Redesigning a minibinder against YecD

Target, the isochorismatase family protein YecD from Pseudomonadota: MRSPLPPRGAVLLLIDLQCAIDHPSWGERNNPGAERQVARLLAHWRAQGWPVWHVRHDSTDATSHYRPGQPGHAFKPETAPIAGESIIPKQTNSAFIGTDLEKTLRDHGHDALVVAGVITNNSVEATVRMAGNLGLQAWLVADGCFTFARTDWHGTPRSAEDIHAMSLANLDGEYCTVVTADALLNALG

Starting binder, 65 residues: GLSLERINALAEEYKKTNTEIHYLLVKVYMKLDDWLMAYEKGEAKEEDFIAIEKEFDEILEKIAQ

Predicted complex (target, then binder):
């Protein structure tokens, strides 16, 4: 039986919430309030003294705004790390590949993650899917994530919300439990 | 003049004091960064630079208010 809610003290893991995501080339996004929901989770985790870890994407593509050394790479102010919060740099979509994330979680005795960030169907999905395969318990905050519209494999335009919803559906129950920020804050309050 | 260095310096100046201005400056930075990469490839359009410059000037006007 899958637990519907994370334990108190679960790691809040924030994925790729950097200024690069605001570049116009991404197109139309869903969940315009996602950063606000993440900020609410951060405020609660900080007030409780629970662990907050930030995954930072360090693109190796010289044309990417996620590459280090320019302001697109910087964390977005609303969700930025503070002193005492860990930063996990990654160069792939999975926060577990080529990083110390799994080792650090195990070393601290953490086996429960609450995940939010961007984009739903890339780094978020890759990371949550890997967490499930590693035997970690993951809760994915649906309204703390977003993605962008794209054309599917058959050439059909899909809205950002369509892409987001399908990614969540593929993960829920198999690799994680999908929740909302309100459900978490009401339960863990 | 319009430069990546100047835009970044202004973005850092407003990071803690005016988040709206900060975001606008980072966005203009990224647009100019793209334009400069296109320029190095011989693909840049002058009209795109002029639009970026106008956008930056509009931000400066907001700062002056």
């Amino acid at each position: 039986m899958r637990s519907p809610l994370p334990p108190r003290g679960a790691v809040l893991l924030l994925i790729d919430l950097q200024c690069a995501i605001d570049h116009p080339s991404w197109g139309e996004r869903n969940n315009p309030g996602a950063e606000r929901q993440v900020a609410r989770l951060l405020a609660h985790w900080r007030a409780q003294g629970w662990p907050v870890w930030h995954v930072r994407h360090d693109s190796t593509d010289a044309t990417s705004h996620y590459r280090p050394g320019q302001p697109g790479h910087a964390f977005k102010p609303e969700t930025a790390p503070i002193a005492g919060e860990s930063i996990i740099p990654k160069q792939t979509n999975s926060a577990f590949i080529g990083t110390d994330l799994e080792k650090t979680l195990r070393d601290h005795g953490h086996d429960a993650l609450v995940v939010a960030g961007v984009i739903t169907n890339n780094s978020v999905e890759a990371t949550v899917r890997m967490a499930g395969n590693l035997g970690l318990q993951a809760w994915l905050v649906a309204d703390g994530c977003f993605t962008f519209a794209r054309t599917d494999w058959h050439g059909t335009p899909r809205s950002a919300e369509d892409i987001h919803a399908m990614s969540l559906a593929n993960l829920d129950g198999e690799y994680c439990t999908v929740v909302t920020a309100d459900a978490l804050l009401n339960a863990l309050g | 003049g319009l430069s990546l260095e100047r835009i970044n310096a202004l973005a850092e100046e407003y990071k803690k004091t005016n988040t709206e201005i900060h975001y606008l400056l980072v966005k203009v930075y990224m647009k100019l960064d793209d334009w400069l990469m296109a320029y190095e490839k011989g693909e840049a359009k002058e009209e795109d630079f002029i639009a970026i410059e106008k956008e930056f000037d509009e931000i400066l006007e907001k700062i002056a208010q």

The site on YecD combines helical residues, including Cys19, Pro24 and Pro71, with loops bearing His23, His65, Arg67 and the stretch from Ala74 to Glu78. The starting binder meets it mainly through its second helix. All structures and effects of sequence changes here are inferred from computer predictions, not measured. Each step makes one or more swaps in the working design, the best binder so far.

Problem: Does binding survive V26I intact?

Solution: No, it is predicted to weaken. Val26, on the binder's second helix, rests against the target's Cys19 and Pro71, and with isoleucine no reliable bound arrangement emerges. Both side chains are branched and nonpolar, so the extra carbon may simply be too much for the space. Val26 stays.

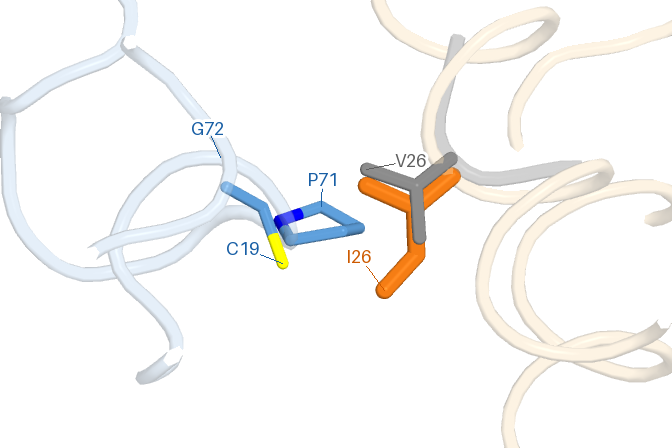
V26I beside target Cys19, Pro71 and Gly72, with the old side chain gray, the new one orange and target residues blue. Here and below, any dashes link polar atoms that lie close in one sampled model; the text counts only contacts that most of the models share.

Problem: Indicate whether Y23F raises, lowers, or preserves binding to the target.

Solution: It lowers predicted binding. The binder's Tyr23, also on the second helix, lies against target Pro77 and Glu78 and hydrogen bonds to Glu78. Phenylalanine keeps the ring but lacks the hydroxyl, and the variant cannot be placed with confidence. The polar tip therefore seems to matter, and tyrosine is retained.

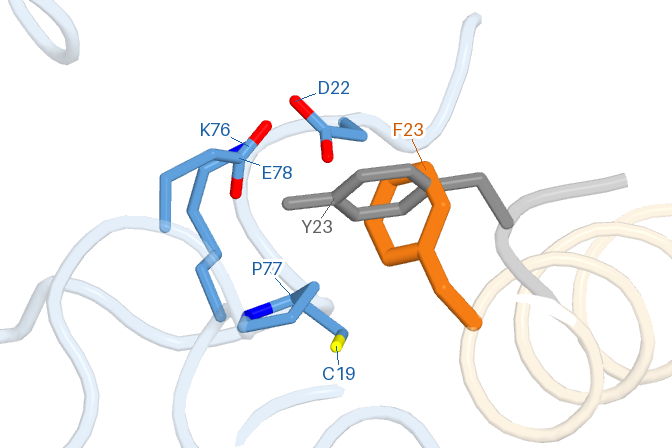
Y23F with target Cys19, Asp22, Lys76, Pro77 and Glu78.

Problem: What happens to binding in the M30L+K31M variant?

Solution: It is expected to go down. Midway along the second helix, binder Met30 nestles among target Ala20, His23 and His65, while binder Lys31 touches target Pro24. The swaps introduce a branch and remove a positive charge, and the variant's placement becomes uncertain. Either could be responsible, and both are dropped.

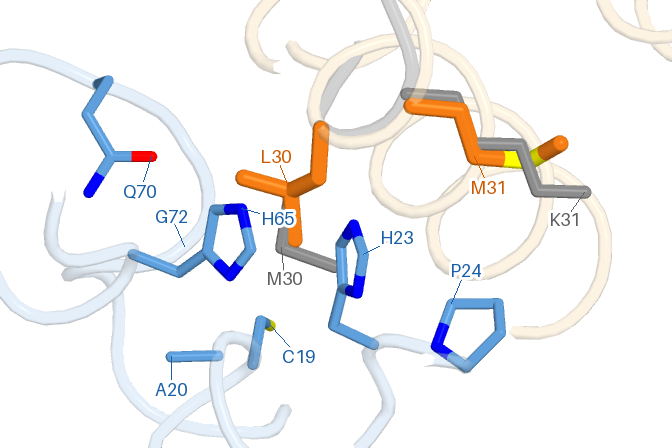
M30L+K31M near target Ala20, His23, Pro24 and His65.

Problem: Evaluate how D33N affects this binder compared with the working design.

Solution: It is predicted to underperform. Asp33, on the binder's second helix, forms a salt bridge with target Arg67. Asparagine is similar in size but neutral, and gives no dependable complex. This suggests that the negative charge is useful, and Asp33 remains.

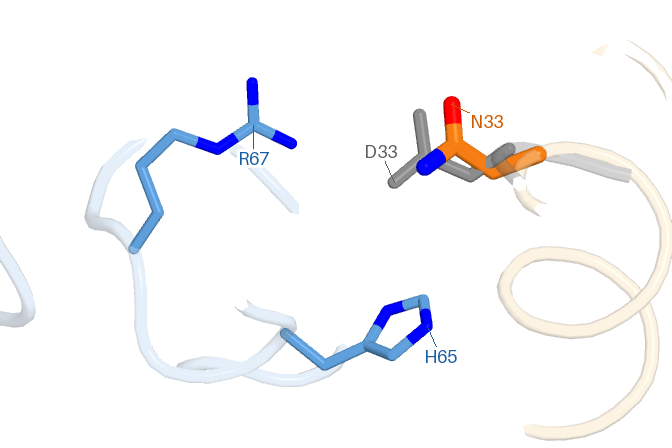
D33N with target His65 and Arg67.

Problem: Is binding to the target worse or better with N8L+M30Q?

Solution: Worse, by prediction. Asn8, on the binder's first helix, touches target Pro71 and becomes nonpolar, while binder Met30, beside target Ala20, His23 and His65, becomes polar. The resulting structure is too uncertain to show which swap does the harm. Neither is kept.

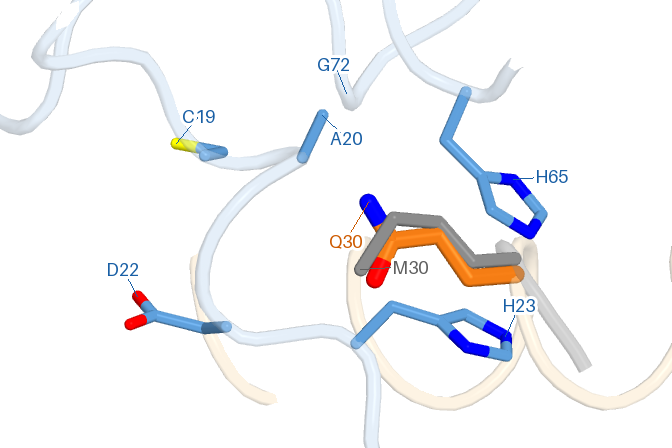
The M30Q swap near target Ala20, His23, His65 and Gly72.

Problem: Does binding survive M30Q alone intact?

Solution: No, modelled binding weakens again, with no convincing fit to the target. Glutamine is thus enough to hurt without N8L. It has roughly methionine's reach, but its amide probably pays a price for leaving water to lie against target Ala20 and the histidines. The working design keeps Met30.

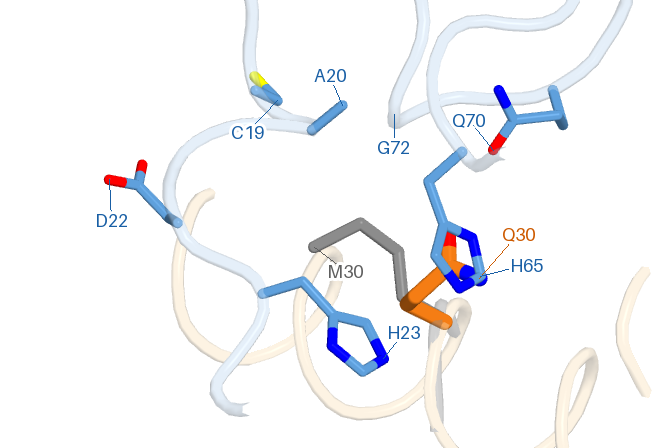
M30Q laid onto the earlier design's pose, near target Ala20, His23 and His65.

Problem: Indicate whether D33E raises, lowers, or preserves binding.

Solution: It lowers computed binding and is set aside. Glutamate keeps the charge that binder Asp33 offers target Arg67, yet the variant finds no well-defined position. Taken with D33N, this suggests that the salt bridge depends on side-chain length as well as charge.

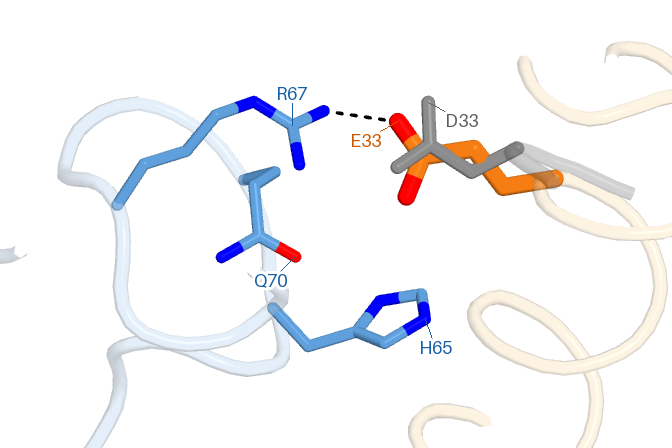
D33E with target His65, Arg67 and Gln70.

Problem: What happens to binding in the M30T+D33W variant?

Solution: It is predicted to fall, and the complex is poorly defined. Threonine has less reach than binder Met30 toward the target's histidines, and tryptophan puts a bulky neutral ring where an acid pairs with target Arg67. Both are plausible losses that this step cannot separate. The starting sequence is still the working design.

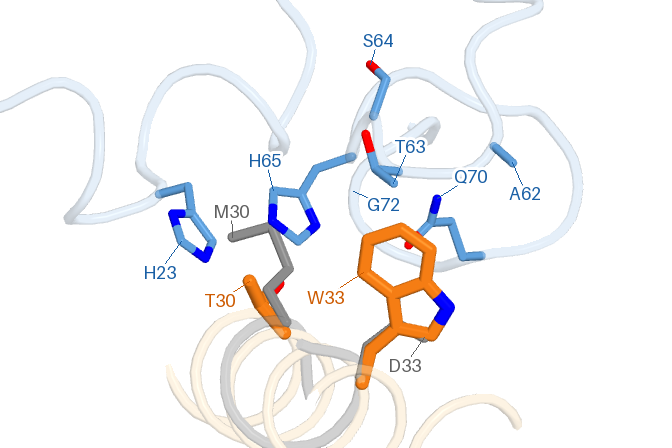
M30T+D33W near target His23, Thr63, His65 and Gln70.

Problem: Evaluate how K15Y affects this binder compared with the working design.

Solution: It is predicted to outperform it by a wide margin. Lys15, on the binder's first helix, only grazes target Ala74. Tyrosine instead hydrogen bonds to the backbone of target Phe75 and lies against Pro77. Aromatic rings pair well with proline, so this side chain probably anchors the first helix to the loop. Elsewhere, binder Asp33 gains a hydrogen bond to target His65, and binder Val26 loses touch with target Cys19. K15Y enters the working design.

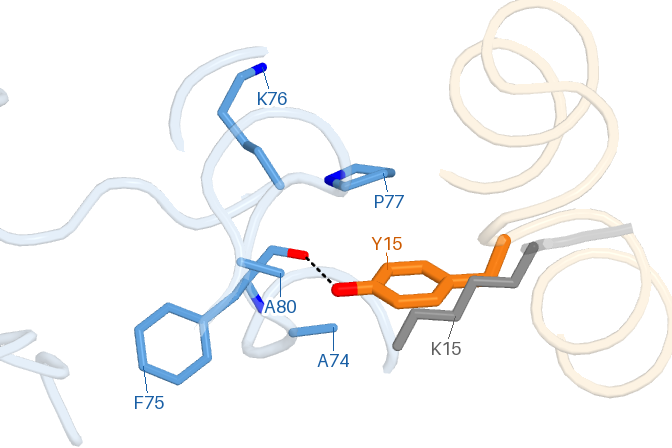
K15Y with target Ala74, Phe75, Lys76, Pro77 and Ala80.

Problem: Is binding to the target worse or better with D34T?

Solution: Far worse, in the prediction. Asp34, on the binder's second helix, hydrogen bonds to target His23 and His65, linking separate loops. Threonine's short, neutral side chain probably cannot span them as a carboxylate does, and no trustworthy complex results. Asp34 stays.

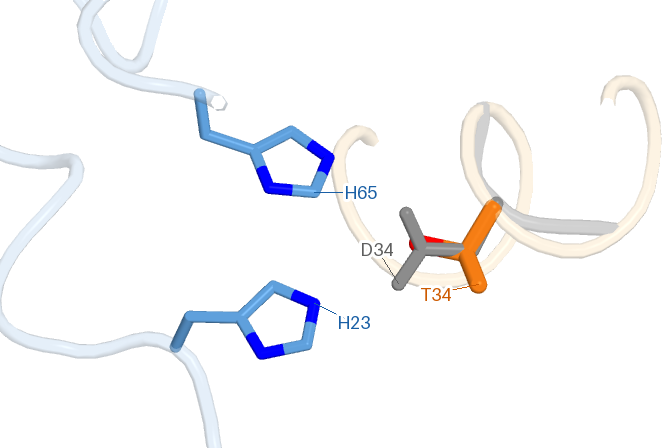
D34T laid onto the earlier design's pose, with target His23 and His65.

Problem: Does binding survive V26L+Y29F intact?

Solution: No, it is expected to weaken sharply. On the binder's second helix, Val26 and Tyr29 both lean on target Pro71, and the tyrosine also meets target Gln70. With a larger residue at 26 and no hydroxyl at 29, the binder's placement is unresolved. Crowding would agree with V26I, but Y29F may contribute too. Both swaps are discarded.

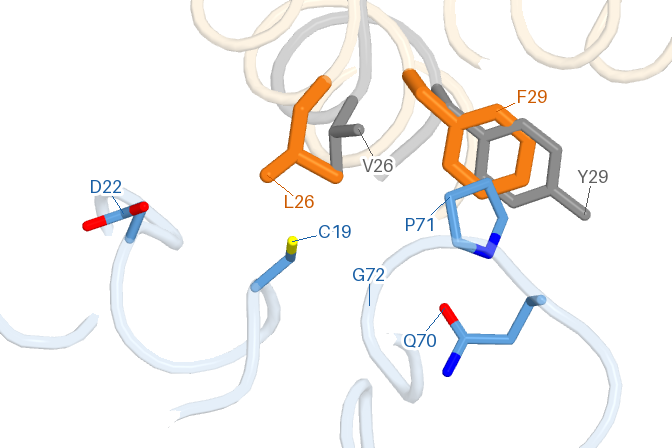
V26L+Y29F near target Cys19, Gln70, Pro71 and Gly72.

Problem: Indicate whether K31E raises, lowers, or preserves binding.

Solution: It roughly preserves predicted binding. In the working design, binder Lys31 only brushes target Pro24, and glutamate does the same. Binder Lys27 loses contact with target Asp22, and binder Asp33 its hydrogen bond to target His65, at little apparent cost. Tolerance of a reversed charge suggests that position 31 is peripheral. With no clear gain, Lys31 stays.

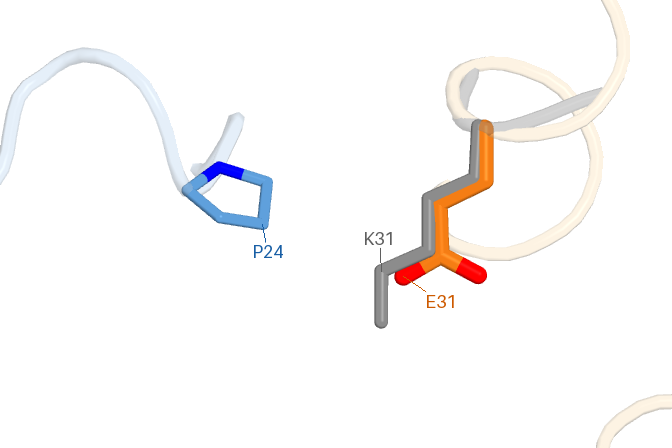
K31E beside target Pro24.

Problem: What happens to binding in the H22F variant?

Solution: It is predicted to go up. His22, on the binder's second helix, touches target Pro77; phenylalanine keeps that contact and also reaches Cys19. The more hydrophobic ring probably suits these nonpolar neighbors. The gain comes although binder Lys27 parts from target Asp22, and binder Asp33 and the Met30 backbone lose their hydrogen bonds to target His65. H22F is carried forward with K15Y.

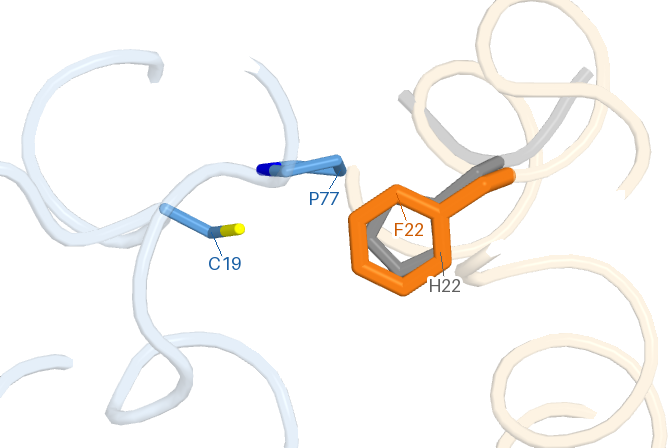
H22F with target Cys19 and Pro77.

Problem: Evaluate how V26F affects this binder compared with the working design.

Solution: It is predicted to underperform badly. Binder Val26 now touches only target Pro71, whereas phenylalanine also reaches Cys19 and Gly72. However, binder Met30 trades target His65 for Pro24, and binder Asp34 loses its hydrogen bond to that histidine. The ring may be wedging the helix out of position, so that added local contact comes at a greater cost farther along. Valine is retained.

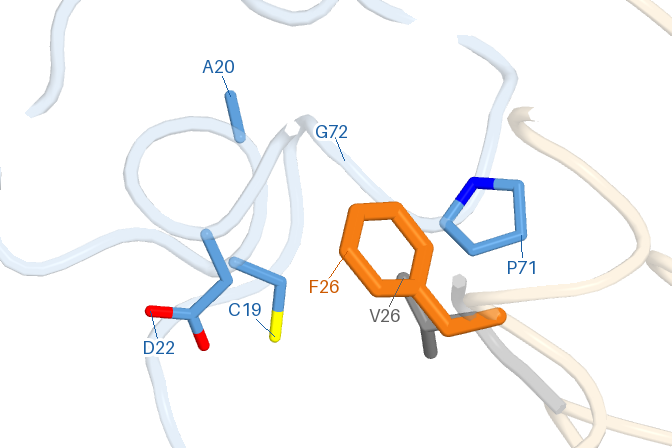
V26F among target Cys19, Ala20, Asp22, Pro71 and Gly72.

Problem: Is binding to the target worse or better with K27F+M30F?

Solution: Better, as modelled. Lys27, on the binder's second helix, has no lasting contact in the working design, while Phe27 settles against target Asp22 and Pro24. Binder Phe30 keeps methionine's contacts with target His23 and His65 and adds Gly72. Binder Tyr23 also gains a hydrogen bond to target Lys76. The flat rings probably cover this surface more fully, though neither swap can be credited alone. Both join the working design.

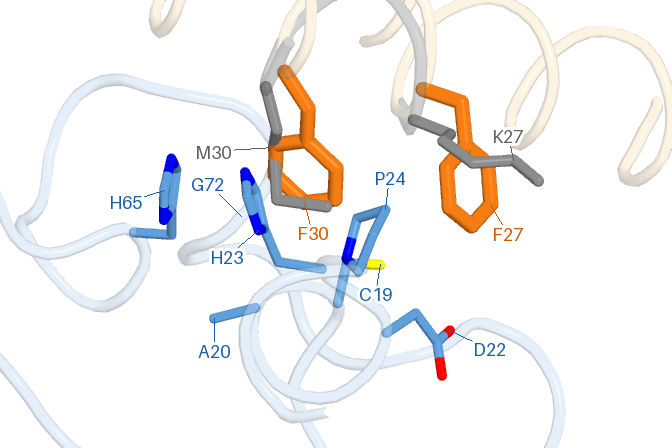
K27F+M30F with target Asp22, His23, Pro24, His65 and Gly72.

Problem: Does binding survive F27I+F30V intact?

Solution: No, it is predicted to weaken greatly. Binder Phe27 covers target Asp22 and Pro24, and binder Phe30 covers target His23, His65 and Gly72; the replacements give no reliable placement. They are still hydrophobic, so reach or shape appears to matter at one or both positions. The phenylalanines stay.

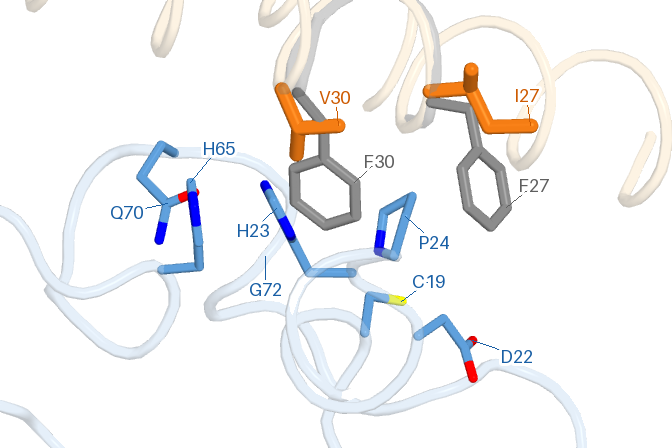
F27I+F30V near target Asp22, His23, Pro24, His65 and Gly72.

The best design overall carries K15Y+H22F+K27F+M30F. Its interface is modelled with confidence, and it is predicted to bind far better than the start.

Final sequence: GLSLERINALAEEYYKTNTEIFYLLVFVYFKLDDWLMAYEKGEAKEEDFIAIEKEFDEILEKIAQ

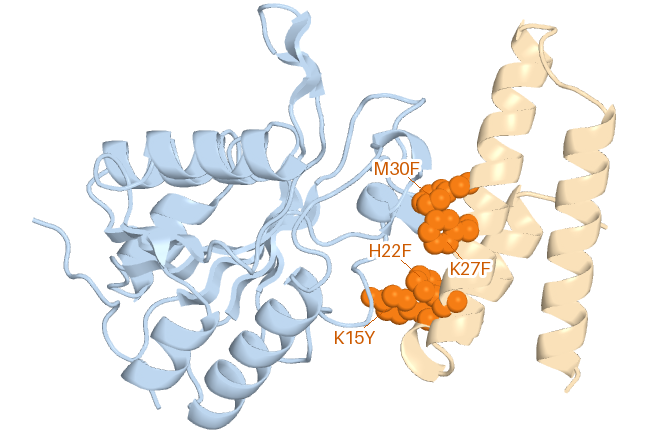
The whole final complex, with the target pale blue, the binder pale orange and side chains that differ from the start as orange spheres.

Against YecD, the predictions favor aromatic side chains laid over the target's prolines, supported by well-placed polar groups. Binder Tyr15, Phe22 and Tyr23 gather around target Pro77. Tyr15 also hydrogen bonds to the target's Phe75 backbone, Phe22 reaches its Cys19, and Tyr23 hydrogen bonds to its Lys76 and Glu78. Binder Phe27 and Phe30, favored as a pair, extend the cover to target Pro24 and the histidines.

Against target Pro71, the predictions favor a small valine at binder position 26, accompanied by Asn8, Ala11 and Tyr29. Farther along the binder, they favor short acids: Asp33 for target Arg67, and Asp34 for target His23 and His65. Binder Met37 touches target Thr63 but is untested, while binder position 31 accepts either charge.

The changes they disfavor in the binder are enlarging Val26, removing the Tyr23 hydroxyl, neutralizing either aspartate, lengthening Asp33, putting polar glutamine at 30, and exchanging the rings at 27 and 30 together for smaller branched side chains.